The surface this binder covers on its target, a YpoC-like domain-containing protein from Sporosarcina, consists of two helical stretches and the short loop between them. It mixes aromatic and small hydrophobic side chains with polar and charged ones.

Target sequence: MNRFSKDLLKPYFEPWDNVKEAIEQMYEENNPGKIEQMEQSIQQYIQLLEYGGTEINDLTGKNEYILLPLNGSERLEFIKKQIHSRYAFVQLSALFDETRKKAARLSVTH

The binder is an antibody Fv, which starts as: VH: DVQLKQSGPGLVQPSQSLSITCTVSGFSLTRYLVHWVRQSPGKGLEWLGVIFYDGSTDYNAAFISRLTISKDNSKSQVFFKMNSLQANDTGIYYCGRSKFGPILEYWGQGTSVTVSS VL: DIQMTQTTSSLSASLGDRVTISCRASQDDDGIFNWYQQKPDGTVKLLIYYADSLQSGVPSRFSGSGSGTDYSLTISNLEQEDIATYFCQQQFDTSATFGGGTKLEIK

Backbone model:
């Protein structure tokens, strides 16, 4: 079992899986609690990325999170800037889903 | 190359339904949003709705009772259906792509719709 | 709801001129501001996003500026191909609101 196994990643995905429907409803109702919940979920996503570790991107020369999806840094910036918009929730949900799929691929090859 | 190509009828009778298909190429509907916007002489440009990555939708409140947006990811097609058309629904209807927010990066060519008796 | 006002509905200018098109939001809510070009044949292109970022493939003679409620699009060294209607757009929630448009003509 490598560090990208489903069992080892469960603590990083489970909090999101447990709250995402409630957060979506908060956006639909324009509940101000959506902001705090989203900020907590963003922090949880960053902890997941930190667990996954970094590697040097040969094209940029910079450390990049291994589990970060395509254009992930720009998408995270959008989420933080536009946290009041339901589009921020949609993007964060997509990032979690894409990271889950990427981790699954890496768990088979590592 | 990113393209959005629209099809559908140009002339619609009152009380009929409008159906437009937006066929996309150069990107996946699982990674981009598609919006619908119309332009009418009386109201200019109006945002009508959006379909998200997972197929969920959001609609302009003025249209929610008669508008359905859906998609088929495997066919790269987004479907727009609006019921109960009236004369003030005459205009040009566009689909548009956004990446992760509501910035319409690429637009379809438009579908000119005339509602006449 | 936010309303977007482009007080100038039509504008005439000469080739080579510097043209500024204005847009005002009814309230400051830190929304995203974008500018679009609609050619006479109906084709629409994104020009500027996030108020001042130039979309790929758009000539550098286009620029955007503004903050709060007041935004503008500037076309330096006006060219014949710039004949179009220009729309501002703001969004704060899932919907988007467009300005009424400014039709630019070459005199």
């Amino acid at each position: 079992m490598n560090r990208f196994s489903k069992d080892l990643l469960k603590p990083y995905f489970e909090p999101w899986d447990n709250v995402k429907e409630a957060i979506e409803q908060m956006y639909e109702e324009n509940n101000p609690g959506k902001i705090e919940q989203m900020e907590q979920s963003i922090q949880q996503y960053i902890q997941l990325l930190e667990y996954g570790g970094t590697e040097i991107n040969d094209l940029t020369g910079k450390n990049e999170y291994i589990l970060l999806p395509l254009n992930g840094s720009e998408r995270l910036e959008f989420i933080k800037k536009q946290i009041h918009s339901r589009y921020a929730f949609v993007q964060l949900s997509a990032l979690f889903d894409e990271t889950r799929k990427k981790a699954a691929r890496l768990s088979v090859t590592h | 190359d990113v393209q959005l190509k629209q099809s559908g009828p140009g002339l619609v009778q009152p009380s009929q339904s409008l159906s437009i298909t937006c066929t996309v190429s150069g990107f996946s509907l699982t990674r981009y949003l598609v919006h619908w916007v119309r332009q009418s002489p009386g109201k200019g440009l109006e945002w009508l709705g959006v379909i998200f990555y997972d197929g969920s939708t959001d609609y302009n409140a003025a249209f929610i009772s008669r508008l359905t947006i859906s998609k088929d990811n495997s066919k790269s097609q987004v479907f727009f259906k609006m019921n109960s058309l009236q004369a003030n629904d005459t205009g040009i209807y566009y689909c548009g792509r956004s990446k992760f927010g509501p910035i319409l990066e690429y637009w379809g060519q438009g579908t000119s719709v005339t509602v006449s008796s | 709801d936010i309303q977007m006002t482009q007080t100038t509905s039509s504008l005439s200018a000469s080739l080579g001129d510097r043209v500024t098109i204005s847009c005002r939001a009814s309230q400051d809510d830190d929304g995203i501001f974008n500018w679009y070009q609609q050619k006479p044949d109906g084709t629409v292109k994104l020009l500027i996003y996030y108020a001042d970022s130039l979309q790929s493939g758009v000539p550098s003679r286009f620029s955007g500026s503004g903050s709060g409620t007041d935004y503008s699009l500037t076309i330096s060294n006006l060219e014949q191909e710039d004949i179009a209607t220009y729309f501002c757009q703001q969004q704060f929630d899932t919907s988007a609101t467009f300005g009424g448009g400014t039709k630019l003509e070459i005199k």

All structures and binding outcomes here are computed, and nothing has been measured. Binder residues carry the label VH or VL, and the rest belong to the target. Numbering is sequential along each chain. Each round makes replacements in the parent, the best design so far.

## Round 1: VH position 56

VH Ser56Tyr is predicted to bind worse than the starting design, which remains the parent. The CDR-H2 serine only brushes the target's Arg86. A bulky ring may be hard to fit here, but the variant cannot be placed reliably on the target, so the cause is uncertain.

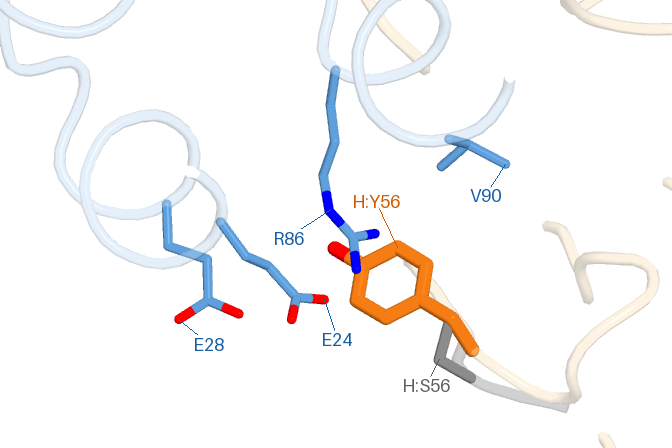
VH Ser56Tyr laid onto the parent's pose, with the old side chain gray, the new one orange, and target Glu24, Glu28, Arg86 and Val90 blue. Throughout, dashed lines are the polar contacts of just the one model drawn; the text counts only contacts that most of the models share.

## Round 2: VH 31 and VL 93

VH Arg31Asn/VL Asp93Met ranks lower and is dropped. In the parent, VH Arg31 forms a salt bridge with Glu98, while VL Asp93 grazes Ser85 and Tyr87. Neutral asparagine cannot preserve that charge pairing, but the variant's pose is uncertain and either replacement could be responsible.

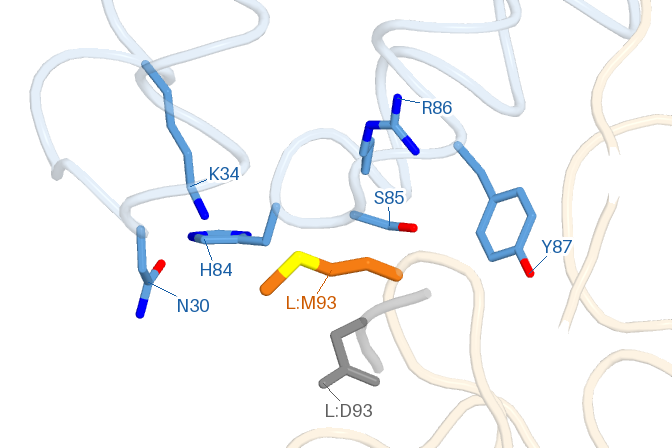
VL Asp93Met laid onto the parent's pose, with target residues including His84, Ser85, Arg86 and Tyr87.

## Round 3: VL position 94

With VL Thr94Asp, the design is expected to be a stronger binder and becomes the parent. The CDR-L3 threonine rests against Arg86 and Tyr87, with a backbone hydrogen bond to the latter. Aspartate keeps only a light touch on Tyr87.

Nearby, VL Asp93 gains a backbone hydrogen bond to Ser85, while VH Phe100 loses its own to Gln91. A negative charge may suit the neighborhood of Arg86, though the contacts do not clearly explain the gain.

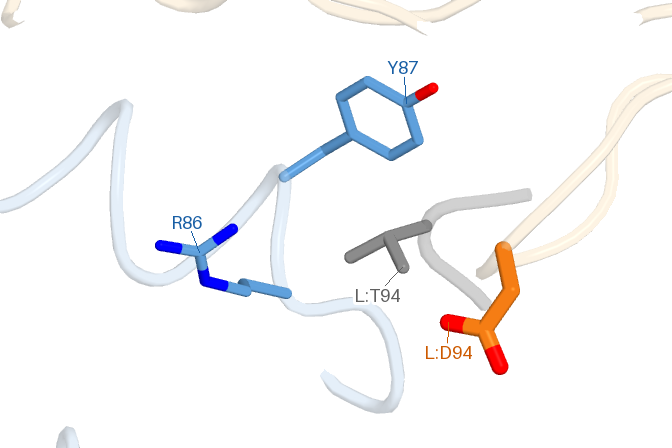
VL Thr94Asp beside target Arg86 and Tyr87.

## Round 4: VH position 57

VH Thr57Trp ranks about the same, so the parent stays. Threonine just reaches Arg86, whereas tryptophan finds no lasting contact. The pose shifts: VH Arg31 and VH Tyr53 meet Leu70, and VH Gly101 gains a backbone hydrogen bond to Tyr87. Meanwhile VH Leu33, VH His35 and VH Phe52 lose their packing against Tyr87, so gains and losses may roughly cancel.

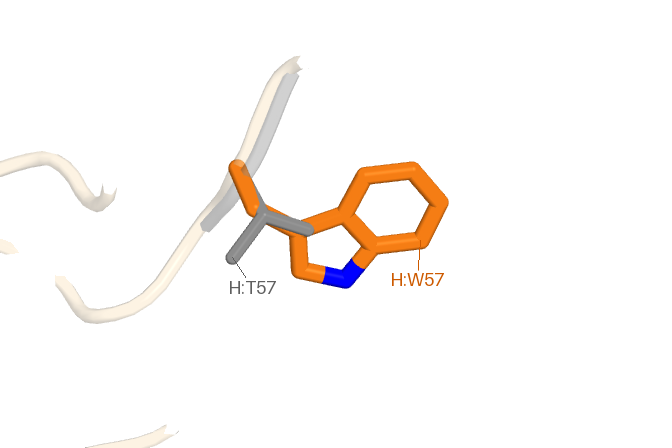
VH Thr57Trp, with the parent laid onto the variant's pose and no target residue close enough to draw.

## Round 5: VH position 100

VH Phe100Pro is predicted to bind far worse and is discarded. This CDR-H3 phenylalanine lies against Glu74, Arg75, Phe78 and Gln91, bridging both helical stretches. The proline variant has no dependable pose. Proline offers much less reach and restricts the backbone, so it probably sacrifices packing and may distort the loop.

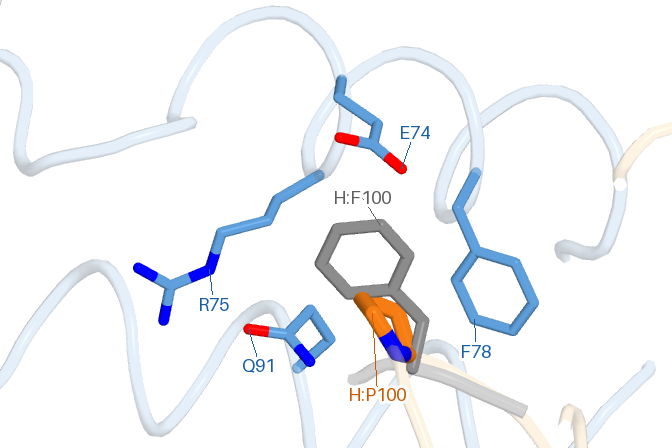
VH Phe100Pro with target Glu74, Arg75, Phe78 and Gln91.

## Round 6: VL position 91

VL Gln91Ala ranks far higher and is carried forward. The CDR-L3 glutamine makes only slight contact with Gln82, whereas alanine forms a backbone hydrogen bond to it. VL Tyr50 gains contact with Lys81, and hydrogen bonding to Ser85 passes from VL Asp93 to VL Asp94.

A smaller side chain plausibly lets the loop's backbone settle against the target. The predicted gain comes even though VH Arg31 now sits near the similarly charged Arg75.

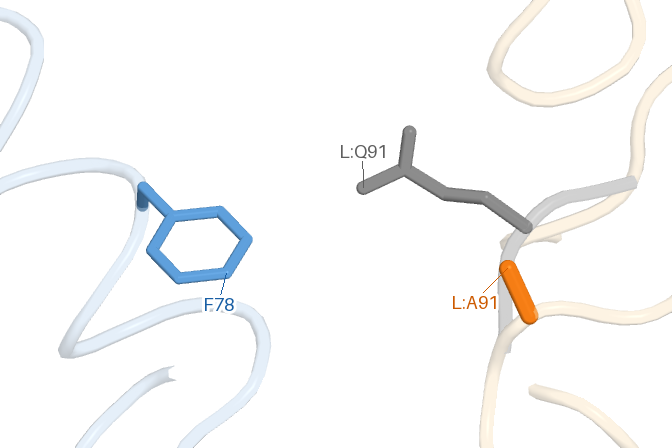
VL Gln91Ala near target Phe78.

## Round 7: VH positions 33 and 53

The pair VH Leu33Lys/Tyr53Arg is expected to make a far weaker binder and is not kept. In the parent, the leucine contacts Tyr87, and the tyrosine sits against Val90 while hydrogen bonding to Gln91. The variant cannot be positioned with confidence. Burying positive charges against this largely nonpolar patch is probably costly, although the two effects cannot be separated.

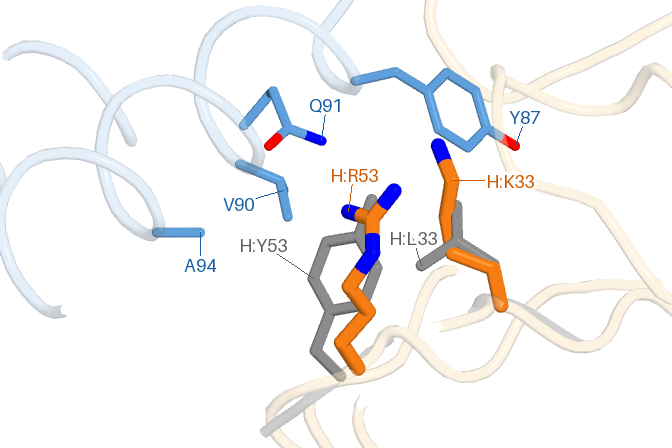
VH Leu33Lys/Tyr53Arg laid onto the parent's pose, with target Tyr87, Val90, Gln91 and Ala94.

## Round 8: VH positions 99 and 100

VH Lys99Arg/Phe100Met is predicted to bind better, and both replacements enter the parent. Arginine keeps lysine's salt bridge to Glu74, and methionine meets the same residues as phenylalanine. Elsewhere, the close approach of VH Arg31 to Arg75 disappears, and VL Asp94 trades its hydrogen bond to Ser85 for packing.

Flexible methionine may fit more snugly, or arginine's broad charged group may pair better with glutamate. Neither can be credited alone.

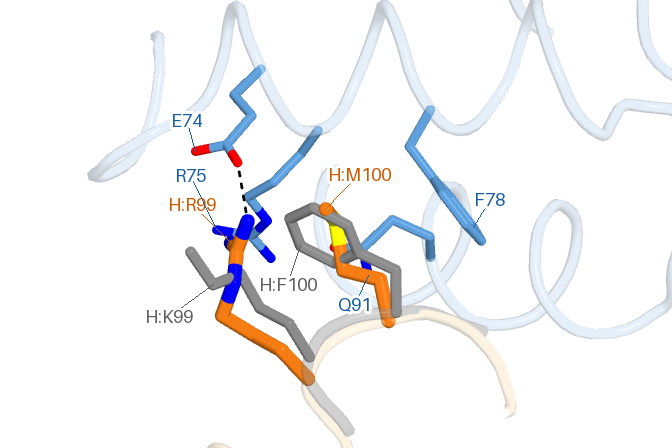
VH Lys99Arg/Phe100Met with target Glu74, Arg75, Phe78 and Gln91.

## Round 9: VL position 92

Predicted binding is essentially unchanged by VL Phe92Tyr, and the parent keeps phenylalanine. Both residues lean on His84 and make a backbone hydrogen bond to it. The extra hydroxyl appears to be tolerated without adding anything.

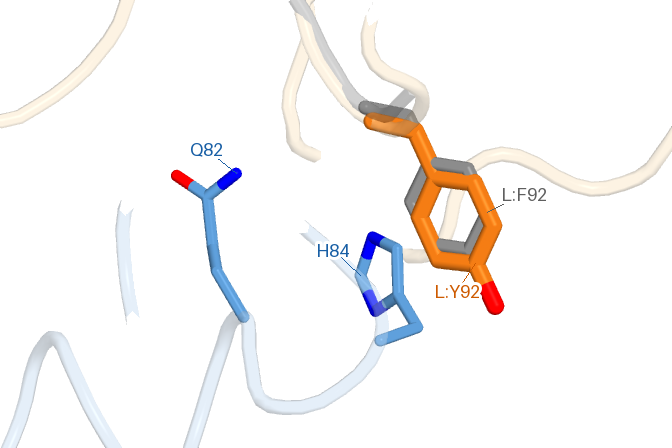
VL Phe92Tyr beside target Gln82 and His84.

## Round 10: VH position 100

VH Met100Trp ranks lower, so methionine stays. Tryptophan holds on to Arg75, Phe78 and Gln91 but loses contact with Glu74. Since both phenylalanine and methionine reach that residue, the large, rigid indole may be a poorer match for the shape of this site.

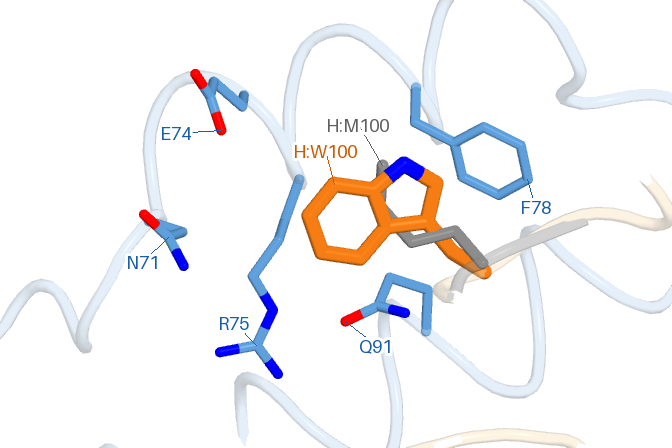
VH Met100Trp with target Asn71, Glu74, Arg75, Phe78 and Gln91.

## Round 11: VH position 53

VH Tyr53Leu is predicted to bind far worse and is set aside. Tyrosine covers Val90 and Ala94 and hydrogen bonds to Gln91, while leucine makes no persistent contact. New interactions of VH Ser56 with Arg86 and VL Asp94 with Tyr87 do not compensate. Hydrophobicity alone seems insufficient here: the ring's reach and its polar tip probably both matter.

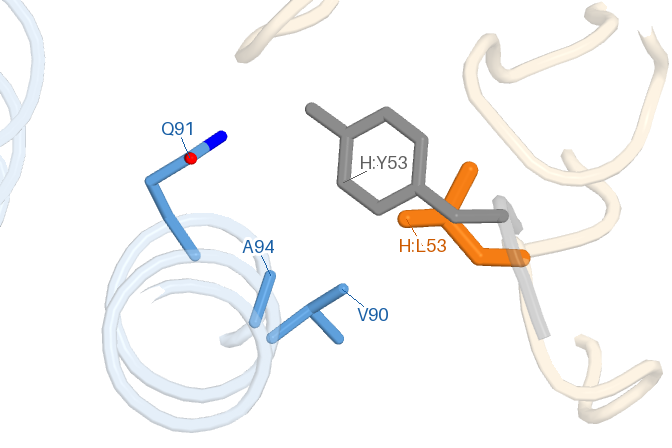
VH Tyr53Leu with target Val90, Gln91 and Ala94.

## Round 12: VL positions 30 and 94

VL Asp30Ile/Asp94Glu is expected to be a weaker binder, and both aspartates stay. VL Asp30 skims Lys81, a contact isoleucine does not maintain. VL Asp94 lies against Ser85 and hydrogen bonds to the backbone of Arg86; glutamate instead rests on Arg86 and makes a backbone hydrogen bond to Tyr87.

VH Ser56 gains a hydrogen bond to Arg86, but VL Ala91 loses its bond to Gln82. The longer acid may unseat CDR-L3, though the isoleucine could also contribute.

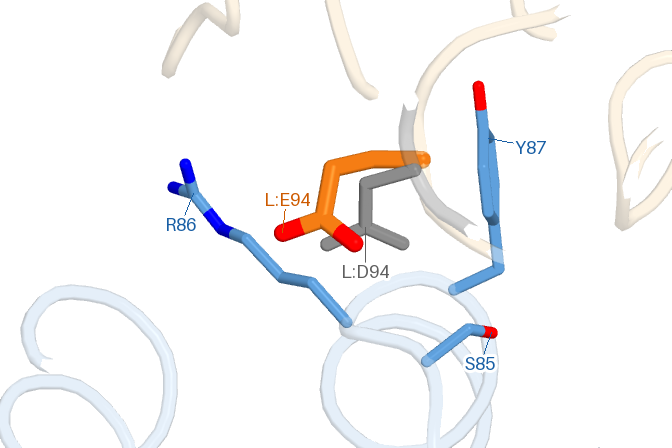
VL Asp94Glu beside target Ser85, Arg86 and Tyr87.

## Round 13: VH position 102

With VH Pro102Trp, the design ranks far lower and is dropped. The compact proline sits against Tyr87, and no trustworthy pose emerges for tryptophan. The larger residue probably crowds the interface, and removing proline may also loosen CDR-H3.

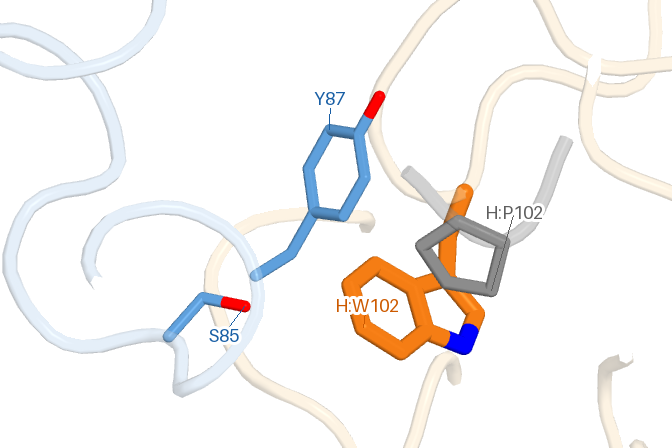
VH Pro102Trp with target Ser85 and Tyr87.

## Round 14: VL position 50

VL Tyr50Ala is predicted to bind worse, leaving the parent as it is. This CDR-L2 tyrosine only grazes Phe78 and Gln82. Alanine holds neither contact, and VL Asp94 also loses its packing against Ser85. Even a lightly touching ring may help seat the light chain.

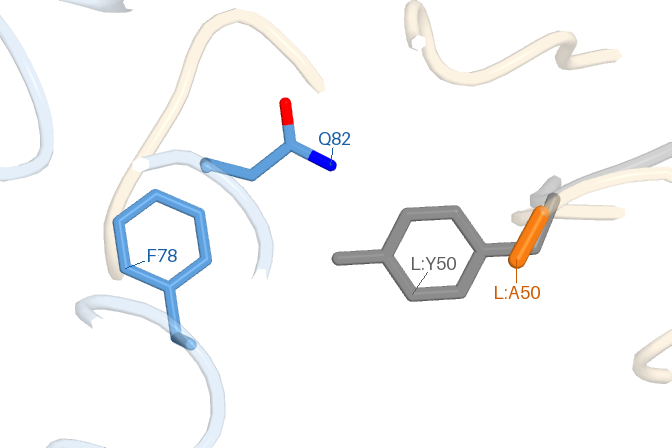
VL Tyr50Ala near target Phe78 and Gln82.

## Round 15: VL position 92

VL Phe92Asp ranks lower and is not adopted. Aspartate loses both the packing and the backbone hydrogen bond that phenylalanine makes with His84. The bond from VL Ala91 to Gln82 and the packing of VL Asp94 against Ser85 go too. Given that tyrosine is tolerated, an aromatic ring here likely steadies CDR-L3 on the target.

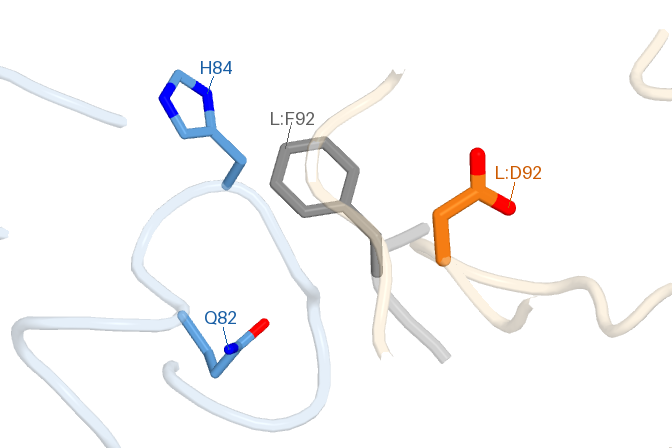
VL Phe92Asp with target Gln82 and His84.

## Round 16: VH positions 35 and 101

VH His35Ala/Gly101Ala is expected to be a weaker binder, so neither replacement is kept. Shortening the histidine removes its contact with Tyr87. The glycine lightly touches Phe78 and Tyr87, and the alanine replacing it sits more firmly against Phe78.

Hydrogen bonds appear from VL Tyr50 to Gln82 and from VL Asp94 to Ser85, but VH Tyr53 loses Ala94 and VL Phe92 loses its bond to His84. Poorer packing around Tyr87 is one possible cause, and strain from replacing glycine is another.

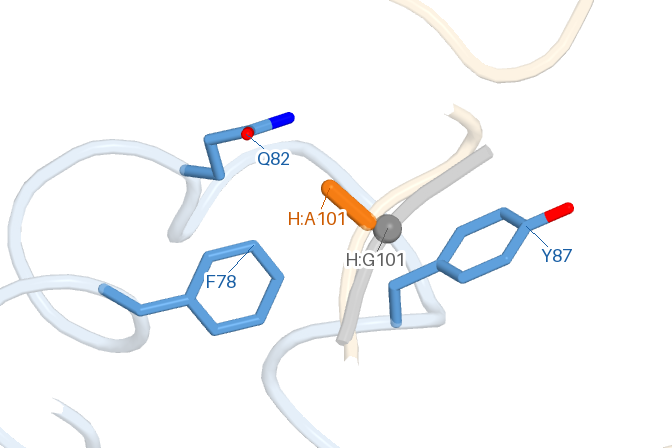
VH Gly101Ala with target Phe78, Gln82 and Tyr87.

## The resulting design

The best design is the parent established in round 8. It carries VH Lys99Arg/Phe100Met and VL Gln91Ala/Thr94Asp, ranks far higher than the start, and has a confidently predicted interface.

Final sequence: VH: DVQLKQSGPGLVQPSQSLSITCTVSGFSLTRYLVHWVRQSPGKGLEWLGVIFYDGSTDYNAAFISRLTISKDNSKSQVFFKMNSLQANDTGIYYCGRSRMGPILEYWGQGTSVTVSS VL: DIQMTQTTSSLSASLGDRVTISCRASQDDDGIFNWYQQKPDGTVKLLIYYADSLQSGVPSRFSGSGSGTDYSLTISNLEQEDIATYFCQQAFDDSATFGGGTKLEIK

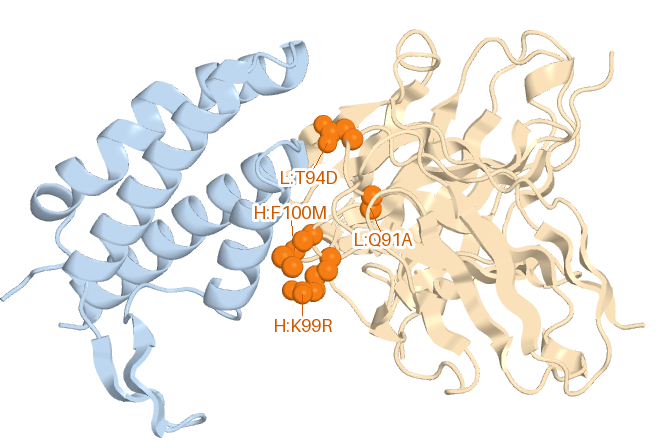
The whole final complex, with the target pale blue, the binder pale orange, and side chains that differ from the start as orange spheres.

## What this target wants

The predictions favor uncharged packing around Tyr87, supplied by VH Leu33, VH His35, VH Phe52 and the compact VH Pro102. Next to these, they favor tyrosine at VH 53, covering Val90 and Ala94 while hydrogen bonding to Gln91. Around Glu74 and Phe78, the preferred combination is a positive arginine at VH 99 with a flexible, hydrophobic methionine at VH 100.

Along the target's loop, they favor a CDR-L3 that can hydrogen bond through its backbone. That means a small residue at VL 91 for Gln82 and an aromatic ring at VL 92 against His84, along with aspartate at VL 94 beside Ser85 and Arg86.

Predicted binding suffers most with proline at VH 100, tryptophan at VH 102, leucine at VH 53, or positive charges at VH 33 and VH 53 together. The predictions also argue against extra bulk at VH 56, tryptophan at VH 100, and removing the rings at VL 50 or VL 92.